# Mutational series of a minibinder against L-2-amino-thiazoline-4-carboxylic acid hydrolase

The target is L-2-amino-thiazoline-4-carboxylic acid hydrolase from Eubacteriales.

Target sequence: MYEKKSIEYQDAVKEVRKACRQFAMLYFHFAKVLVEELGEDKAKPLIQKAIFELAVDRSDQLREKAIKQGLPCTMETFMKISDLPLIGWVKELGRNHCPYAETWFQYFDEYPWFKEIAPLYCDVIDTTNAENFTQGLSHKITKNVLTGGESCEREYFASEQVSKGIYSYGEKIKKEG

Starting binder sequence: SPVMDRVIFKSENFTLEEAREFAASIIRRVDEGGFEFEPRLRIIRNPDGTFTAILTIDILSLR

The two are predicted to dock like this:
Amino acid sequence: MYEKKSIEYQDAVKEVRKACRQFAMLYFHFAKVLVEELGEDKAKPLIQKAIFELAVDRSDQLREKAIKQGLPCTMETFMKISDLPLIGWVKELGRNHCPYAETWFQYFDEYPWFKEIAPLYCDVIDTTNAENFTQGLSHKITKNVLTGGESCEREYFASEQVSKGIYSYGEKIKKEG
Amino acid sequence: SPVMDRVIFKSENFTLEEAREFAASIIRRVDEGGFEFEPRLRIIRNPDGTFTAILTIDILSLR
């Protein structure tokens, strides 16, 4: 008889948030070095490009996962096979529900320029993930706690072809740079 | 009042049945994810006789 290892739910939440905080700190410190070395005007497009390339890499893997599972590249599949560890997002923490936001808020007073850079992650990563996953899927952020929203709000749009399971495989979106 | 996140799903050029199924399939997926949520579906009849579906999901909790 096998003994299955388990973890308390709240301990798993803590571990995910801990990993997310380390990721968020790394994002900030790359941004800080780039801004200090190059100035904000030059650093911002480089930061956006790094996020874009990350999203292309992630969404290519999501598309391959969908294909391997015999799933159409629809909005429903995109949501089903998400690589985001949502257990770490905790509603009861309000504007700090997102571990990235919780971490990034801590830098805003000392580094006011970061207020413009932090939300770029949300805009670029999620929009690029959707657009590169399949042609005809798009996304935008319409409210964000990082810019003063009481919560986060986003919109996904699917073309008729995506919604009906008619899609293009294999084409990456054009890189922006 | 305590909405954690709001996700809006839109698509267009549907028959009425297709618009309903678009929303139903997303609701099933969100429900399978274990979310506590409130859905709101708006179906708009376009001048050409097709339908646009707008599904708003208010996420209230993750378990």

All structures are predicted, and every binding outcome is computed from them rather than measured.

## 1. D5N+R6Y

In the binder's first strand, Asp5 touches target Cys152, while Arg6 lies against target Glu153 and makes backbone hydrogen bonds with Cys152 and Arg154. The mutant is predicted to bind far more loosely than the starting design, which remains the baseline. It cannot be placed reliably on the target, so contacts cannot explain the loss or assign it to either mutation.

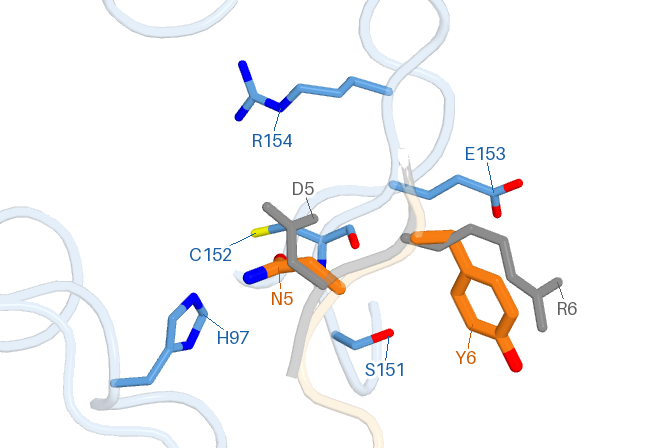
D5N+R6Y overlaid on the baseline pose near target Cys152, Glu153 and Arg154, with old side chains gray, new ones orange and target residues blue. Only one of the repeated predictions is pictured each time, with dashes for its possible hydrogen bonds; the text goes by what most predictions agree on, which may be fewer bonds.

## 2. K10Y+L62T

Binder Lys10, in the first strand, forms a salt bridge with target Glu155, touches Phe157 and pairs with the backbone of Tyr156 and Ala158. Binder Leu62, in the third strand, contacts target Leu86. Together the mutations sharply lower predicted affinity. No dependable binding mode emerges, although removing a charge pair and a hydrophobic contact at once may contribute.

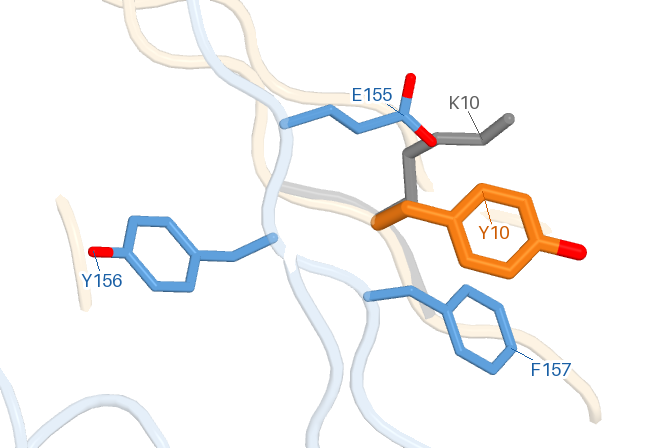
K10Y overlaid on the baseline pose beside target Glu155, Tyr156 and Phe157.

## 3. E12G+R29V

Binder Glu12, in the loop after the first strand, rests on target Phe157, and binder Arg29, in the helix, rests on target Lys80. E12G+R29V renders the binder more potent in the prediction and becomes the baseline.

Gly12 forms a backbone hydrogen bond with target Ala158, while binder Ser11 loses its bonds to target Ala158 and Ser163. Val29 contacts target Glu76, Met79 and Lys80. Glycine may let the loop settle differently, and valine removes a positive charge beside a lysine, but their contributions cannot be separated.

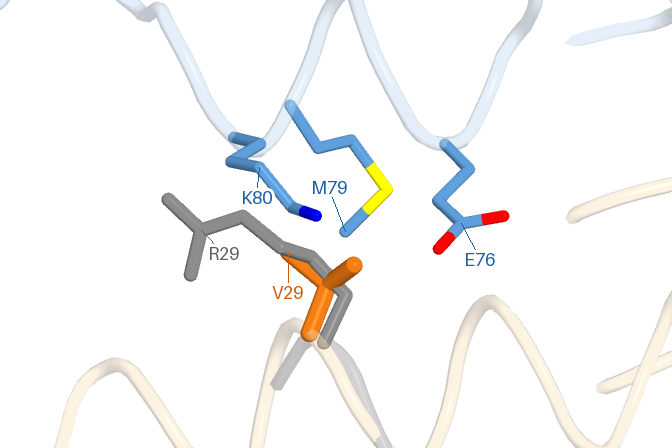
R29V with target Glu76, Met79 and Lys80.

## 4. R6D+F9E

Binder Arg6 pairs with the target strand beside Glu153, and binder Phe9 sits against target Met75, Met79 and Tyr156. Modelled binding is much looser than for the baseline. The binder adopts another pose, in which Asp6 has no lasting contact and Glu9 only grazes target Phe157, Ser159 and Glu160. Placing one carboxylate beside a glutamate and another on a hydrophobic patch probably disfavors the original arrangement.

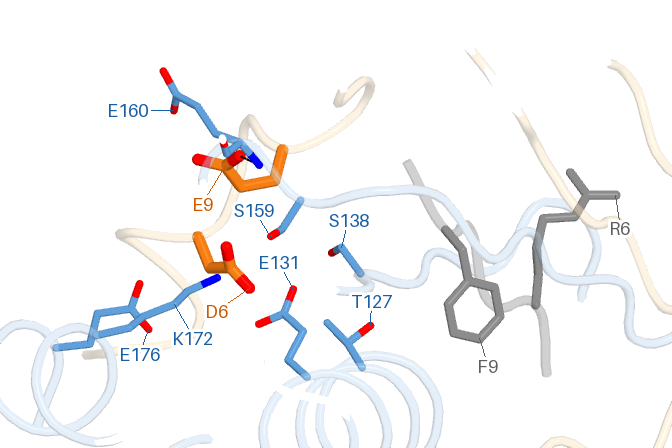
R6D+F9E, with the baseline binder overlaid on the new pose and target residues including Ser159 and Glu160.

## 5. G12Y+S61W

Binder Gly12 bonds to the backbone of target Ala158, and binder Ser61, in the third strand, brushes target Lys91. The effect of this pair is to lower computed affinity. Tyr12 lies against target Phe157 and Ser159, while Trp61 only skims target Lys91 and Glu92. The backbone bond at position 12 disappears and binder Ser11 regains its earlier contacts, suggesting that the loop reverts to a less favorable arrangement.

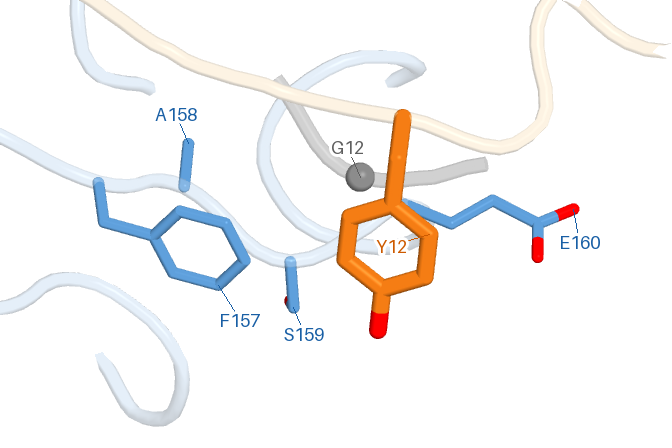
G12Y with target Phe157, Ala158 and Ser159.

## 6. R6Y+F9Y

Binder Arg6 makes backbone bonds with target Cys152 and Arg154, and binder Phe9 covers target Met75, Met79 and Tyr156. The two tyrosines are predicted to render the binder far less potent. No trustworthy pose is available to explain this. Tyr6 also appears in mutant 1 and may be poorly tolerated, but burying the Tyr9 hydroxyl could be costly too.

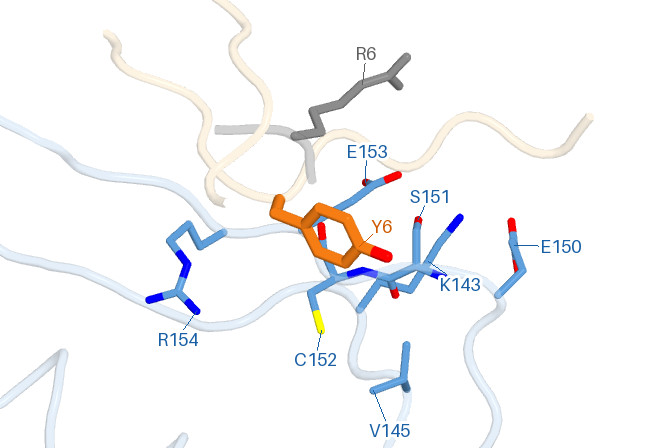
R6Y overlaid on the baseline pose near target Cys152, Glu153 and Arg154.

## 7. F14L+V29G

Phe14, in the binder's loop, touches target Glu160 and Ser163, while binder Val29 touches target Glu76, Met79 and Lys80. This mutant is expected to bind more tightly than the baseline and replaces it.

Leu14 contacts target Ser163 and Lys164, and Gly29 makes only glancing contact. Binder Gly12 gains a hydrogen bond to target Ser163, and binder Phe22 takes over from Phe9 against target Met75. The smaller residues may let the loop and helix seat better, though neither is tested alone.

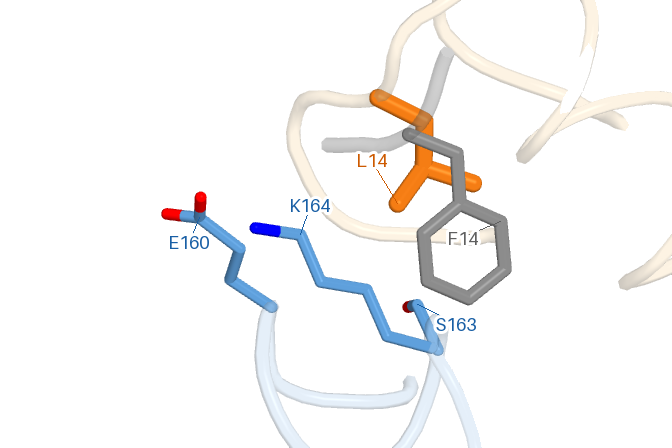
F14L with target Glu160, Ser163 and Lys164.

## 8. R28H

Arg28, in the binder's helix, lies against target Glu76 and forms a salt bridge with it. The mutation lowers predicted affinity. His28 keeps a hydrogen bond to that glutamate, but a shorter, mostly neutral side chain is probably an incomplete substitute for the charged arginine.

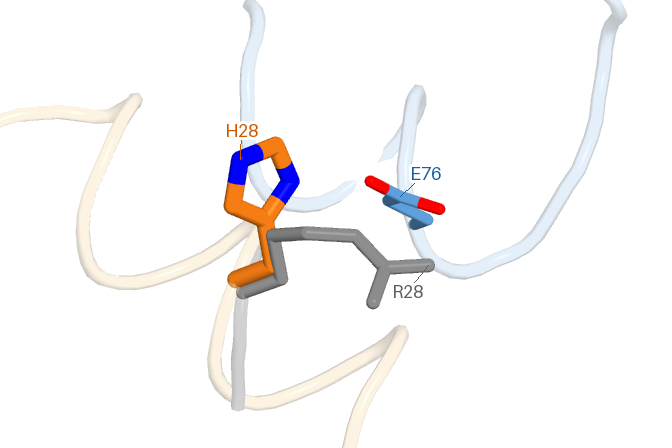
R28H with target Glu76.

## 9. R6T+G29W

Binder Arg6 pairs with target Cys152 and Arg154 and touches Glu153, while binder Gly29 lightly meets target Glu76, Met79 and Lys80. R6T+G29W leaves the modelled binder neither more nor less potent, and the baseline stays.

Thr6 preserves the strand contacts, so arginine appears dispensable there. Trp29 lies against target Met75, Glu76 and Met79, but any gain may be offset by losses elsewhere, including the salt bridge from binder Lys10 to target Glu155.

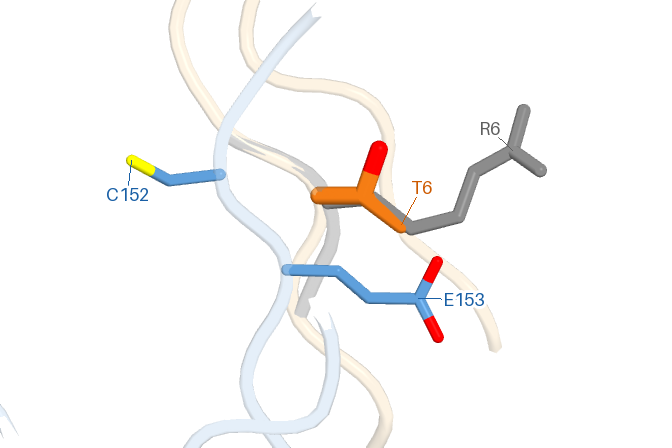
R6T with target Cys152 and Glu153.

## 10. R28Y+G29Y

In the binder's helix, Arg28 forms a salt bridge with target Glu76, and neighboring Gly29 hardly reaches the target. Predicted binding is looser than for the baseline. Tyr28 finds no stable partner, whereas Tyr29 contacts target Leu71, Glu76, Thr77 and Lys80. The added packing apparently fails to make up for the lost charge pair.

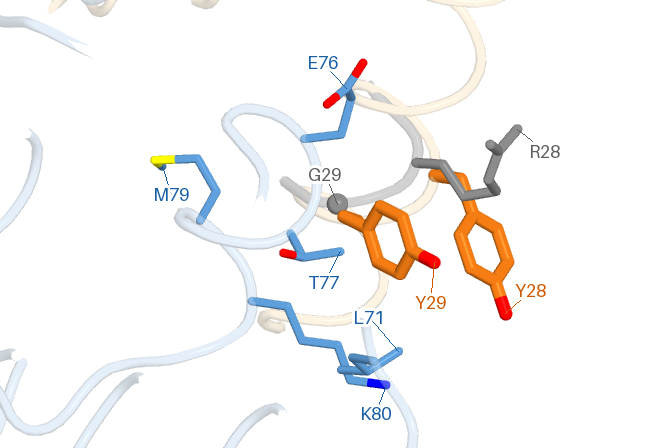
R28Y+G29Y with target Leu71, Glu76, Thr77 and Lys80.

## 11. F9I+F22N

Binder Phe9 contacts target Met79 and Tyr156, and Phe22, in the binder's helix, contacts target Met75 and Ser163. Replacing both rings lowers computed affinity. Ile9 retains only target Tyr156, Asn22 has no persistent contact, and binder Gly12 loses its hydrogen bonds to the target. The rings plausibly both cover the methionines and support the nearby loop.

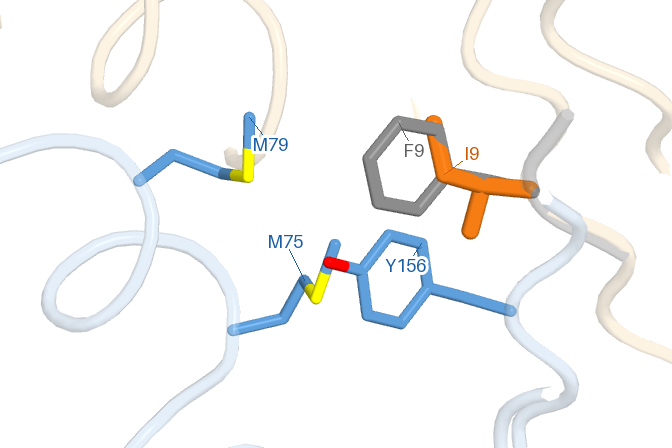
F9I with target Met75, Met79 and Tyr156.

## 12. V7H

Val7, in the binder's first strand, sits against target Arg154 and Tyr156. V7H is predicted to render the binder more potent and is carried forward as the baseline.

His7 keeps both contacts, reaches target Met79 and hydrogen-bonds to Tyr156. Elsewhere, binder Met4 meets target Trp89, and binder Gly29 gains a backbone bond to target Lys80. The imidazole probably suits this partly polar site because it offers both a packing surface and a hydrogen-bonding group.

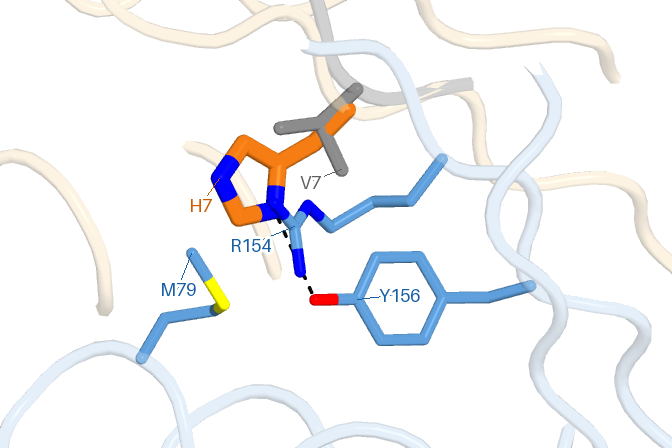
V7H with target Met79, Arg154 and Tyr156.

## 13. D5M

In the baseline, binder Asp5 forms a salt bridge with target Arg154. The mutant's predicted binding is on par with the baseline, and it is not adopted. Met5 lies against target Cys152 and Arg154, while binder Met4 loses contact with target Lys91. Nonpolar packing seems to compensate roughly for the charge pair.

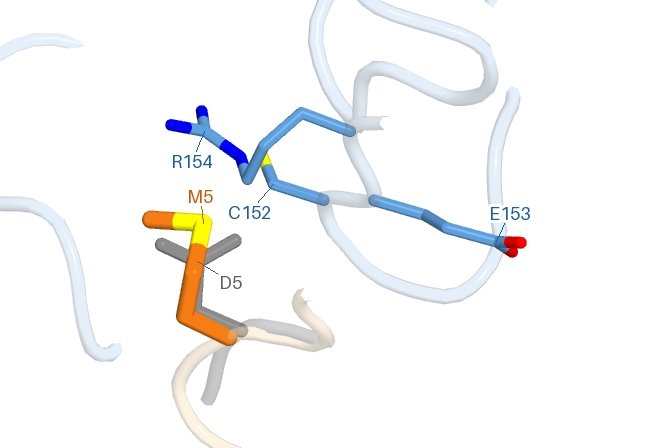
D5M with target Cys152, Glu153 and Arg154.

## 14. L14D+E32Q

Binder Leu14 touches target Ser163 and Lys164. Glu32, in the binder's helix, forms a salt bridge with target Lys80 but also lies near the like-charged Glu76. These mutations lower expected affinity.

Asp14 loses the leucine's packing and sits close to target Glu160, and binder Gly12 loses its bond to target Ala158. Gln32 still touches target Lys80, without the salt bridge. Repulsion at the loop, the missing charge pair or both could be responsible.

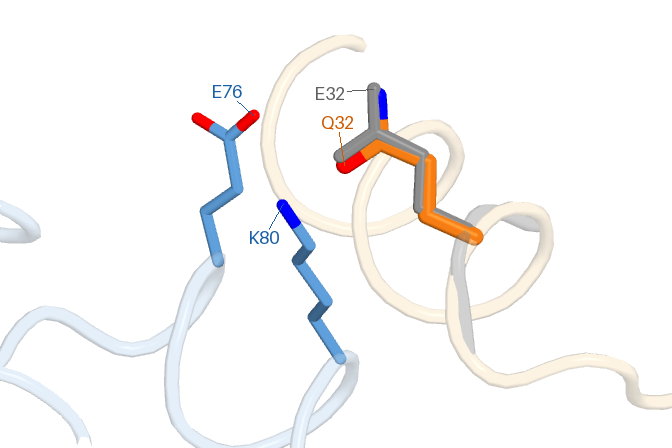
E32Q with target Glu76 and Lys80.

## 15. I8V

Ile8, in the binder's first strand, touches target Glu153 and Glu155 and pairs with the backbone of Arg154 and Tyr156. I8V leaves predicted potency essentially unchanged, and the baseline is retained. Val8 gives up the side-chain packing but keeps the backbone bonds, which suggests that strand pairing matters more here.

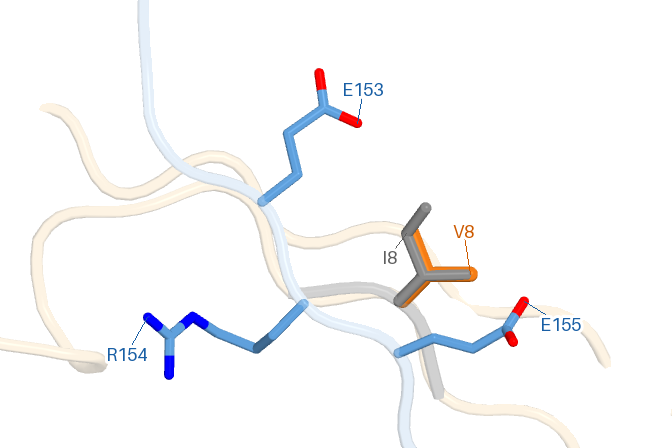
I8V with target Glu153, Arg154 and Glu155.

## 16. R28H+L62I

Binder Arg28 forms a salt bridge with target Glu76, and binder Leu62 contacts target Leu86 and Ile87. Computed binding is on par with the baseline, which stays in place. His28 hydrogen-bonds to target Glu76, and Ile62 touches only target Leu86. R28H alone is unfavorable in mutant 8, so L62I or the intervening V7H may soften its cost, but the contacts do not show how.

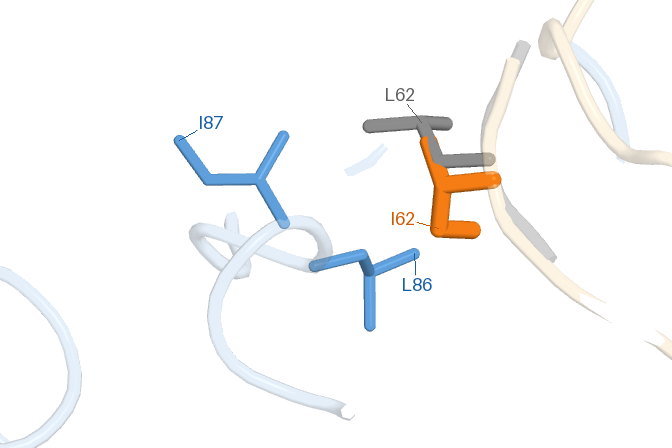
L62I with target Leu86 and Ile87.

## Overall best design and target preferences

The best design is mutant 12, which carries V7H+E12G+F14L+R29G relative to the start. It is predicted to bind far more tightly than the starting design, with a confidently modelled interface.

Final binder sequence: SPVMDRHIFKSGNLTLEEAREFAASIIRGVDEGGFEFEPRLRIIRNPDGTFTAILTIDILSLR

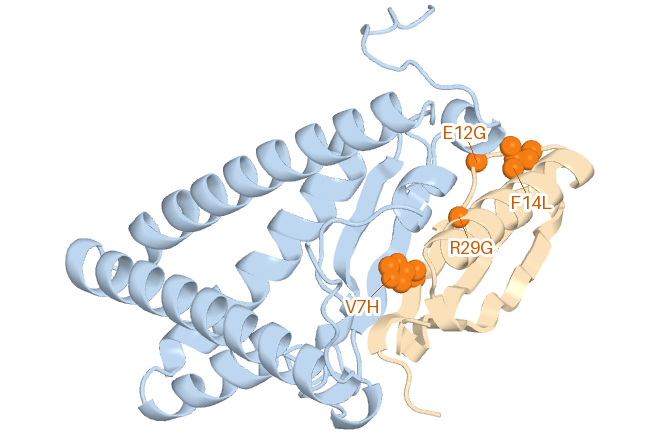
The whole final complex, with the target pale blue, the binder pale orange and side chains that differ from the start as orange spheres.

The predictions favor a binder strand whose positions 6, 8 and 10 pair with the target backbone from Cys152 to Ala158. Strand-compatible Thr6 and Val8 are tolerated. On the strand's other face, binder His7 and Phe9 meet target Met79 and Tyr156, while binder Phe22 covers target Met75 from the helix. Histidine at position 7 is the only gain traced to a single mutation.

In the binder's loop, the favored designs combine glycine at position 12, which bonds to target Ala158 and Ser163, with leucine at position 14. In the helix, they keep Arg28 and Glu32 opposite the complementary charges of target Glu76 and Lys80. Position 29 is glycine in the best design, although tryptophan also fits when accompanied by Thr6. Hydrophobic binder residues at positions 35 and 62 cover target Leu86.

The predictions argue against acidic residues at binder positions 6, 9 and 14, tyrosine at 6, 9, 10, 12 or 28, and small polar replacements at 22 or 62. These cautions all come from double mutants, so they apply most firmly to the combinations tested.